Side-chain changes in a minibinder against [ribosomal protein bS18]-alanine N-acetyltransferase

Target sequence, from Eubacteriales: MASSVHIIPMSSEQAEAVYALSCECFSTPWSFQSIAGEIKNPHALTLVALREGKVVGYLNVHHVLDEGDVNLIAVRESARREGIATMLMKALFERAENAGISSYMLEVRVSNQAAVSFYTRMGFLEVGLRKGYYQKPEEDALLMKKEL

Starting minibinder, 93 residues: SKRRFTAKEIKEAMKELEELISEIKNERYKDLIEEGKKLVEELRKYVDEEELSKEDREKRNELASELIKIYFKLFEFHGHPALVEMRAEGLKI

The two are predicted to dock like this:
């Protein structure tokens, strides 16, 4: 990639850009108010990837006690396949160790082979299923966990 | 995670989870609800004991931690069902 990418916690300065990217990436994105509200949520961490001062990706997690839940990772379509999601995840893991977080959990559609492959490469292991968890279409969720 | 919980805190957490579970009608959460119910039942073995061994106090604390994690997940998903939908789409890389 021609320009360096920097990973920082989201502040109010990036919230509109994160909302815009979320709308580009997801069919039912959070409202702007929900995204901005994550800044003040003591259980939430949102990391943004910046290239030339512009948001090109983000990651959102919630933490309770020593465990985190990875909610989503999104990279702007024009910046995909450049390792930005990996940079976001690695920055998360580095911060987590200093914060006393010992593991991350997530759910993913059992059919989403690309996501399962990415999370496996990041060190997540399959640990269970939630039957019929997703709708339209109905599908099981694969549970994955990374120990840090 | 070595956060220590008192018996009073654990009893309150158990009550809070049972009340939340009673409010949830969505079958999507049935596995998570069953996990929570099992934790409550296991904690009943410890929460009223006045004298516990070190090992049993540690076990009680571990169970309480897991119960709190289940409660938070159910609370967030029940109050914010859009979060579940975004997690289904949640990887765009």
């Amino acid at each position: 990639m021609a320009s360096s990418v920097h990973i920082i916690p989201m502040s109010s300065e990036q919230a509109e850009a994160v909302y815009a990217l979320s709308c580009e990436c997801f069919s039912t994105p959070w409202s702007f108010q929900s995204i901005a509200g994550e800044i003040k949520n003591p259980h939430a961490l949102t990391l943004v990837a910046l290239r030339e001062g512009k948001v090109v990706g983000y990651l959102n997690v919630h933490h309770v006690l020593d465990e985190g839940d990875v909610n989503l990772i999104a990279v702007r379509e024009s910046a995909r396949r450049e390792g930005i999601a990996t940079m976001l995840m690695k920055a998360l893991f580095e911060r987590a160790e200093n914060a006393g977080i010992s593991s991350y959990m997530l759910e993913v559609r059992v059919s989403n082979q690309a996501a399962v492959s990415f999370y496996t490469r990041m060190g997540f292991l399959e640990v269970g299923l939630r039957k019929g968890y997703y709708q339209k279409p109905e599908e099981d969720a694969l549970l994955m966990k990374k120990e840090l | 995670s070595k956060r220590r919980f008192t018996a009073k805190e654990i009893k309150e957490a158990m009550k809070e989870l049972e009340e939340l579970i009673s409010e949830i009608k969505n079958e999507r959460y049935k596995d998570l609800i069953e996990e929570g119910k099992k934790l409550v039942e296991e904690l009943r073995k410890y929460v009223d004991e006045e004298e516990l061994s070190k090992e049993d106090r540690e076990k009680r604390n571990e169970l309480a931690s897991e119960l709190i994690k289940i409660y938070f997940k159910l609370f967030e998903f029940h109050g914010h069902p859009a979060l579940v939908e975004m997690r289904a789409e949640g990887l765009k890389i």

The site on the acetyltransferase combined acidic residues (D66, E67, D69, E107), an exposed nonpolar pair (V64, L65) and loops bearing the aromatics F26, W30, Y133 and Y134. In the starting design, binder helix 2 met target R130, and helix 3 crossed the nonpolar pair and the acids. Helix 4 lay among the aromatic loops, and the binder's tail made backbone hydrogen bonds with target I73, V75 and R81. All structures and outcomes here were computed rather than measured.

Each trial changed the binder's parent sequence, meaning the best design up to that point, and was compared with it.

In trial 1, F77R was predicted to boost binding greatly. The phenylalanine, on helix 3, had only grazed target Y133. Arginine hydrogen-bonded to that tyrosine and formed salt bridges with target D69 and E107, while binder K73 left those acids for target E67. Binder Y29 also came against target Y133. A long, positive side chain probably suited this acidic patch much better than a nonpolar ring. F77R was carried forward.

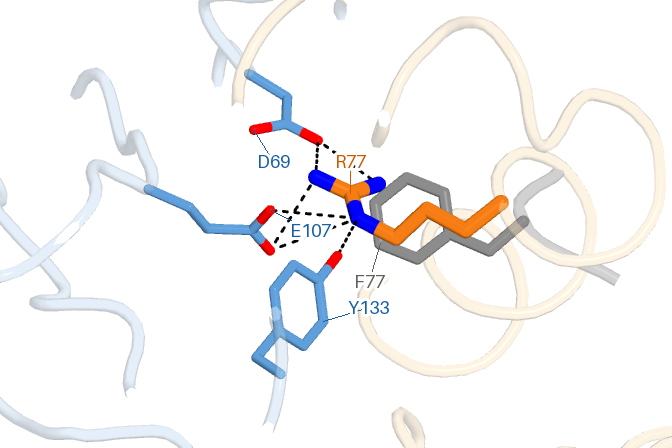
F77R with target D69, E107 and Y133, showing the old side chain in gray, the new one in orange and target residues in blue. Throughout, dashed lines are the polar contacts of just the one model drawn; some don't hold up in repeat predictions, and the text doesn't count them.

In trial 2, predicted affinity following L32F+K69H+R87Y turned out far lower. Binder F32 kept its contact with target R130 and added Y133. Histidine at binder position 69 gave up target L65, E67 and the salt bridge to D66, hydrogen-bonding to D69 instead. Tyrosine at 87 still bonded to target N71 but lost the salt bridges to D69 and E107. Removing positive charges from an acidic surface was a plausible cause, though the trial could not apportion the loss.

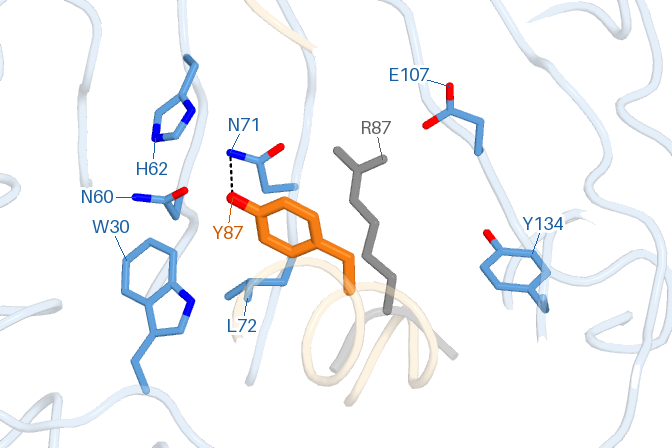
R87Y with nearby target residues, including W30, N71, L72 and E107.

With the R28Q variant of trial 3, binding was expected to decrease sharply relative to the parent sequence. In this binder loop, glutamine rested against target Y133 and hydrogen-bonded to its backbone, just as arginine had. Salt bridges rearranged elsewhere, with binder R77 losing target D69 and binder K73 taking it up. These contacts did not explain so large a drop.

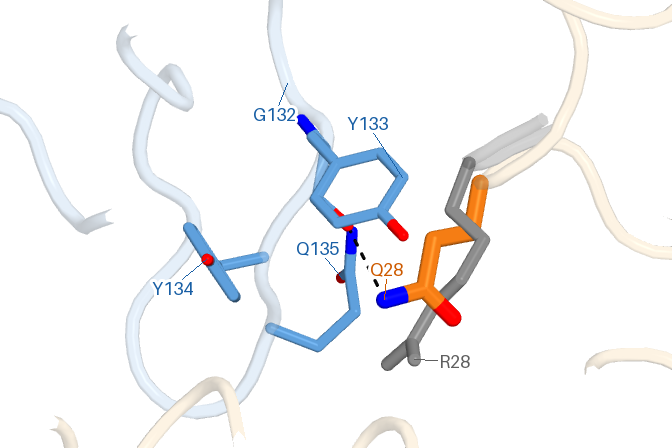
R28Q beside target G132, Y133, Y134 and Q135.

Under F72S, in trial 4, modelled binding was worse. The helix 3 phenylalanine had covered target H43, H62 and V64, whereas serine reached only V64. A small polar side chain probably left too much of that surface uncovered.

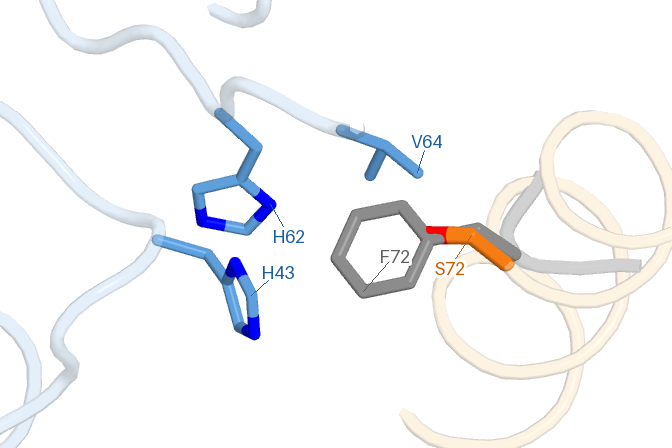
F72S with target H43, H62 and V64.

In the presence of E76H, in trial 5, predicted binding appeared essentially unaffected. Histidine kept the glutamate's hydrogen bond to target H62, added contact with target H43 and removed a negative charge from beside target D69. These seemingly helpful differences brought no clear gain, and the parent sequence stayed as it was.

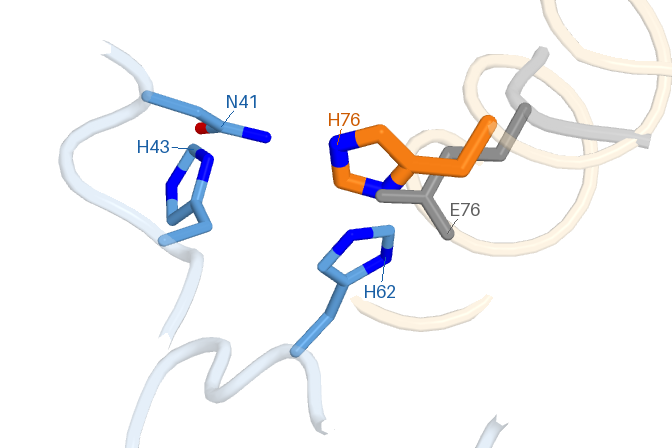
E76H with target N41, H43 and H62.

In trial 6, F75M+E76Y+M86Q boosted computed binding. Neither residue at binder position 75 made steady contact with the target. Binder Y76 lay against target H62 and hydrogen-bonded to N41, without the glutamate's repulsive charge. On helix 4, Q86 kept target F26 and L72 but lost P29 and W30, while binder E89 gained a hydrogen bond to the backbone of target T28. The new polar contacts may have helped, but no single change could be credited. All three entered the parent sequence.

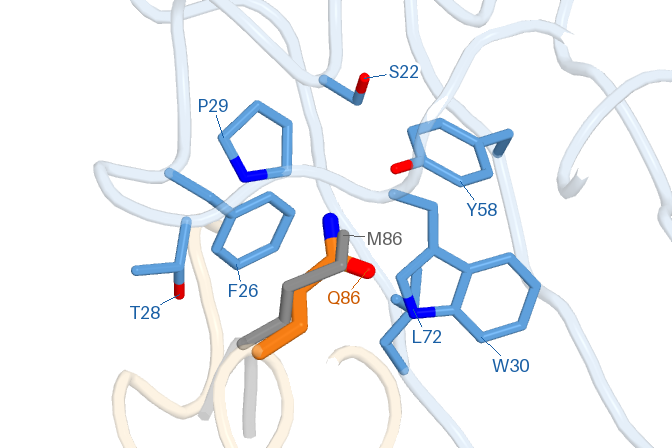
M86Q among target residues including F26, T28, P29, W30 and L72.

Predicted affinity following K2E, in trial 7, turned out about the same. This position near the binder's N terminus had no lasting contact with the target before or after, which probably explained why reversing its charge mattered little. The change was not kept.

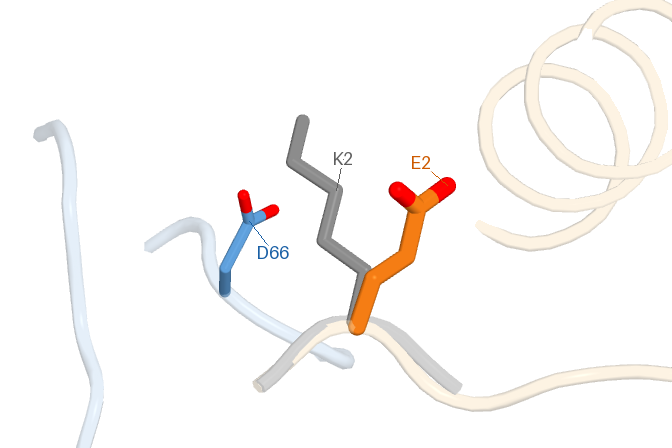
K2E with target D66.

For the I68M+Y76L+V84I variant of trial 8, binding was expected to fall far below that of the parent sequence. Binder I68 had sat against target L65, but methionine only brushed V64 and L65. Leucine at 76 kept target H62 and lost the hydrogen bond to N41. Binder I84 added target Y134, while binder Y29 came away from target Y133. A looser fit along helix 3 may have outweighed the added contact, although the changes were not tested separately.

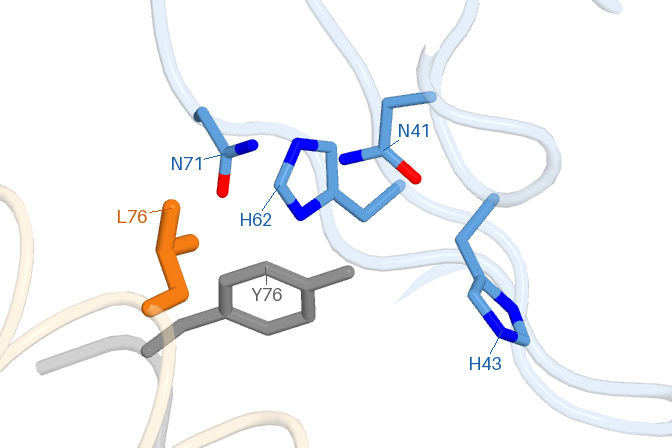
Y76L with target N41, H43, H62 and N71.

Under H80N, in trial 9, predicted binding was better. The histidine, in the loop between binder helices 3 and 4, had no steady target contact, and asparagine made only glancing contact with target W30 and S34. Binder Q86 also gained contact with target P29. Asparagine may have helped the loop seat helix 4, but such light contacts left the cause uncertain. H80N was carried forward.

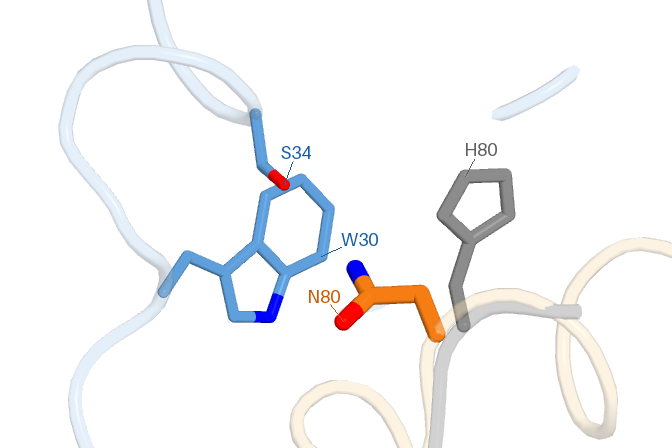
H80N with target W30 and S34.

In the presence of R28Y, in trial 10, modelled binding appeared diminished. Arginine had leaned on target Y133, whereas tyrosine lay against target Q135. The neighboring binder Y29 lost Y133 as well. That exchange might have contributed, but the contacts offered no firm explanation.

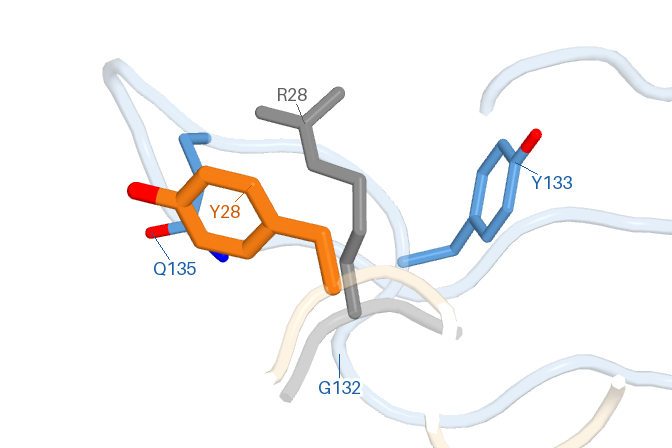
R28Y with target G132, Y133 and Q135.

In trial 11, R28E+Y76F+Q86T did not appreciably alter predicted binding. Binder E28 made no steady contact, and binder Y29 again left target Y133. F76 lay against target H43 and H62 without the tyrosine's hydrogen bonds to N41 and H43. T86 retained target F26, W30, L72 and the hydrogen bond to the T28 backbone, but lost P29 and the bond to W30. The lost contacts thus seemed dispensable in this combination, although opposing effects could have cancelled. The parent sequence was retained.

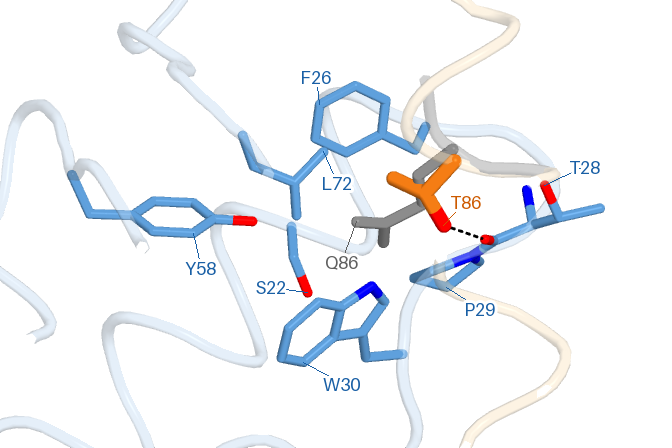
Q86T among target residues including F26, T28, P29, W30 and L72.

Computed affinity following R28I+R87W+G90L, in trial 12, turned out far lower. Binder I28 still touched target Y133. R87 had hydrogen-bonded to the backbone of target V70 and N71 and lain against E107 and Y134, while G90 had skimmed target N112. Neither W87 nor L90 held any steady contact, and the binder shifted on the target. The bulkier side chains probably could not fit the original arrangement.

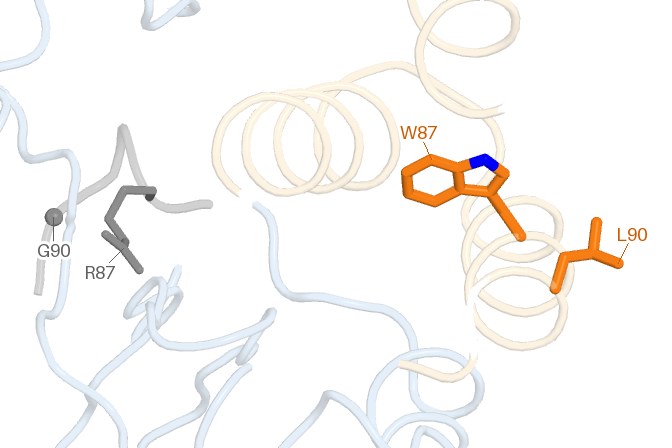
R87W+G90L, with the old binder laid onto the new pose and no target residue close enough to be drawn.

With the E35Q+F72I+K73I variant of trial 13, binding was expected to decrease steeply. Binder Q35 lost the salt bridge to target R130, and binder I73 lost the one to target E67. Isoleucine at binder position 72 kept target V64 but no longer reached H43. The combined loss of charge pairing and aromatic coverage was a likely cause.

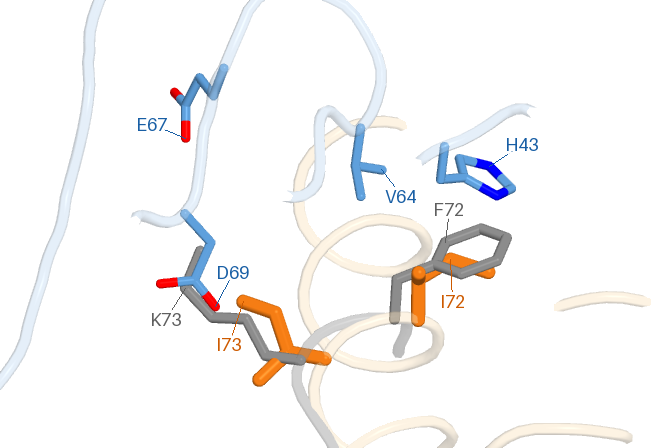
F72I+K73I with target H43, V64, E67 and D69.

Under R77K, in trial 14, predicted binding was largely unaffected. Lysine kept the salt bridge to target E107 and the hydrogen bond to target Y133, but not the bridge to D69. This suggested that a positive group reaching E107 and Y133 supplied most of what the position needed. Arginine stayed in the parent sequence.

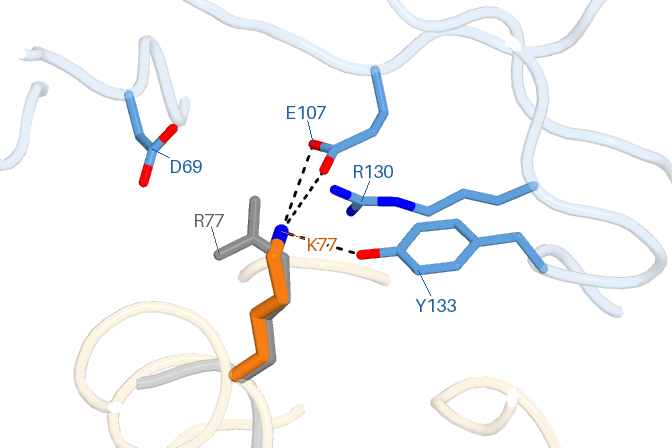
R77K with target D69, E107, R130 and Y133.

In the presence of E35P, in trial 15, computed binding appeared diminished. The glutamate's salt bridge to target R130 disappeared, proline made no steady contact, and binder R77 now lay near the like charge of R130. Losing the acidic partner probably hurt, and proline, which lacks a backbone NH, may also have disturbed helix 2.

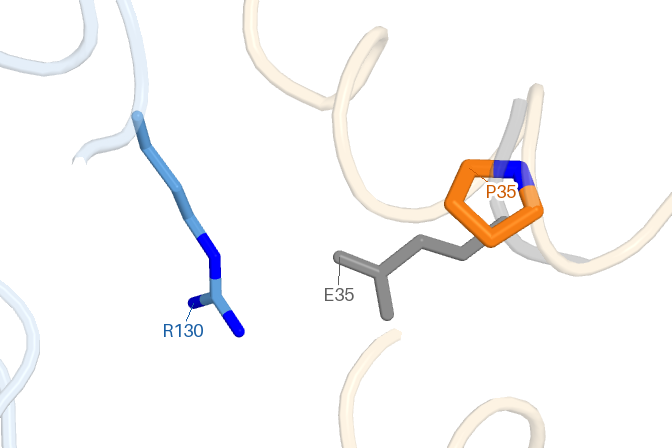
E35P with target R130.

In trial 16, R87Y alone was predicted to reduce binding. Tyrosine rested on target N71 and L72 but lost the arginine's hydrogen bonds to the V70 and N71 backbone, along with its contacts with E107 and Y134. Binder Q86 also lost its bond to target T28. A rigid, neutral ring seemed a poor substitute for a flexible, charged donor able to reach backbone carbonyls.

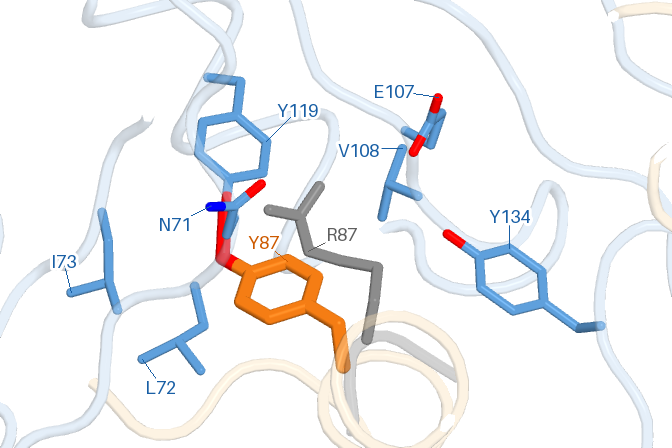
R87Y among target residues including N71, L72, E107 and Y134.

Predicted affinity following K69R+A82L+Q86F, in trial 17, turned out far lower. Binder R69 kept the salt bridge to target D66 but lost L65, and L82 touched target W30 as alanine had. F86 kept the glutamine's nonpolar neighbors but could not hydrogen-bond to target T28 or W30. Binder D31, R87 and E89 also lost bonds to the target backbone. Extra bulk on helix 4 may have disturbed its seating, though no change was isolated.

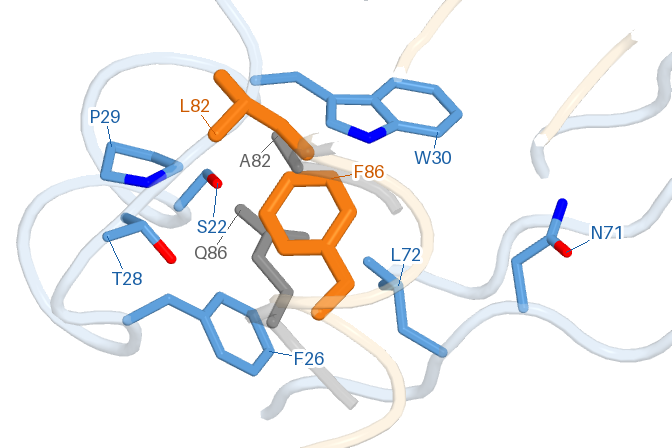
Q86F+A82L among target residues including F26, T28, P29, W30 and L72.

The best design overall was the one from trial 9, carrying F75M+E76Y+F77R+H80N+M86Q. It was predicted to bind far better than the starting design, and its interface was modelled with confidence.

Final sequence: SKRRFTAKEIKEAMKELEELISEIKNERYKDLIEEGKKLVEELRKYVDEEELSKEDREKRNELASELIKIYFKLMYRHGNPALVEQRAEGLKI

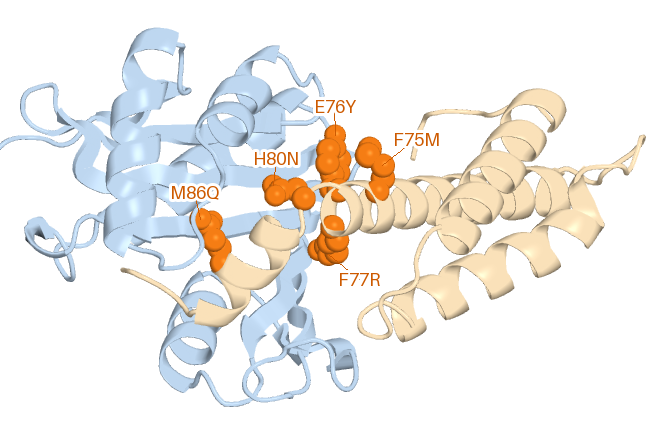
The whole final complex, with the target in pale blue, the binder in pale orange and the side chains that differ from the start as orange spheres.

The predictions favored a binder that matched the target's charges. The clearest gain came from a long, positive side chain at binder position 77, reaching target E107 and Y133, where lysine served about as well as arginine. Arginine was preferred at 87, against the backbone of target V70 and N71, and glutamate at 35, opposite target R130. Binder lysines 69 and 73 paired with target D66 and E67, although their value was tested only in combined changes.

Around those charges, the predictions favored phenylalanine at binder position 72, asparagine at 80 and, less certainly, an aromatic ring at 76 against target H62 and a polar residue of modest bulk at 86 near target T28 and W30. Arginine was the safest choice at 28, for reasons the contacts left unclear. The binder's tail, residues 91 to 93, supplied backbone hydrogen bonds and nonpolar contacts but was never varied. The changes to avoid, by these predictions, were serine at 72, proline at 35, aromatics at 87, and combinations that stripped away salt bridges or added bulk along helix 4 and at G90.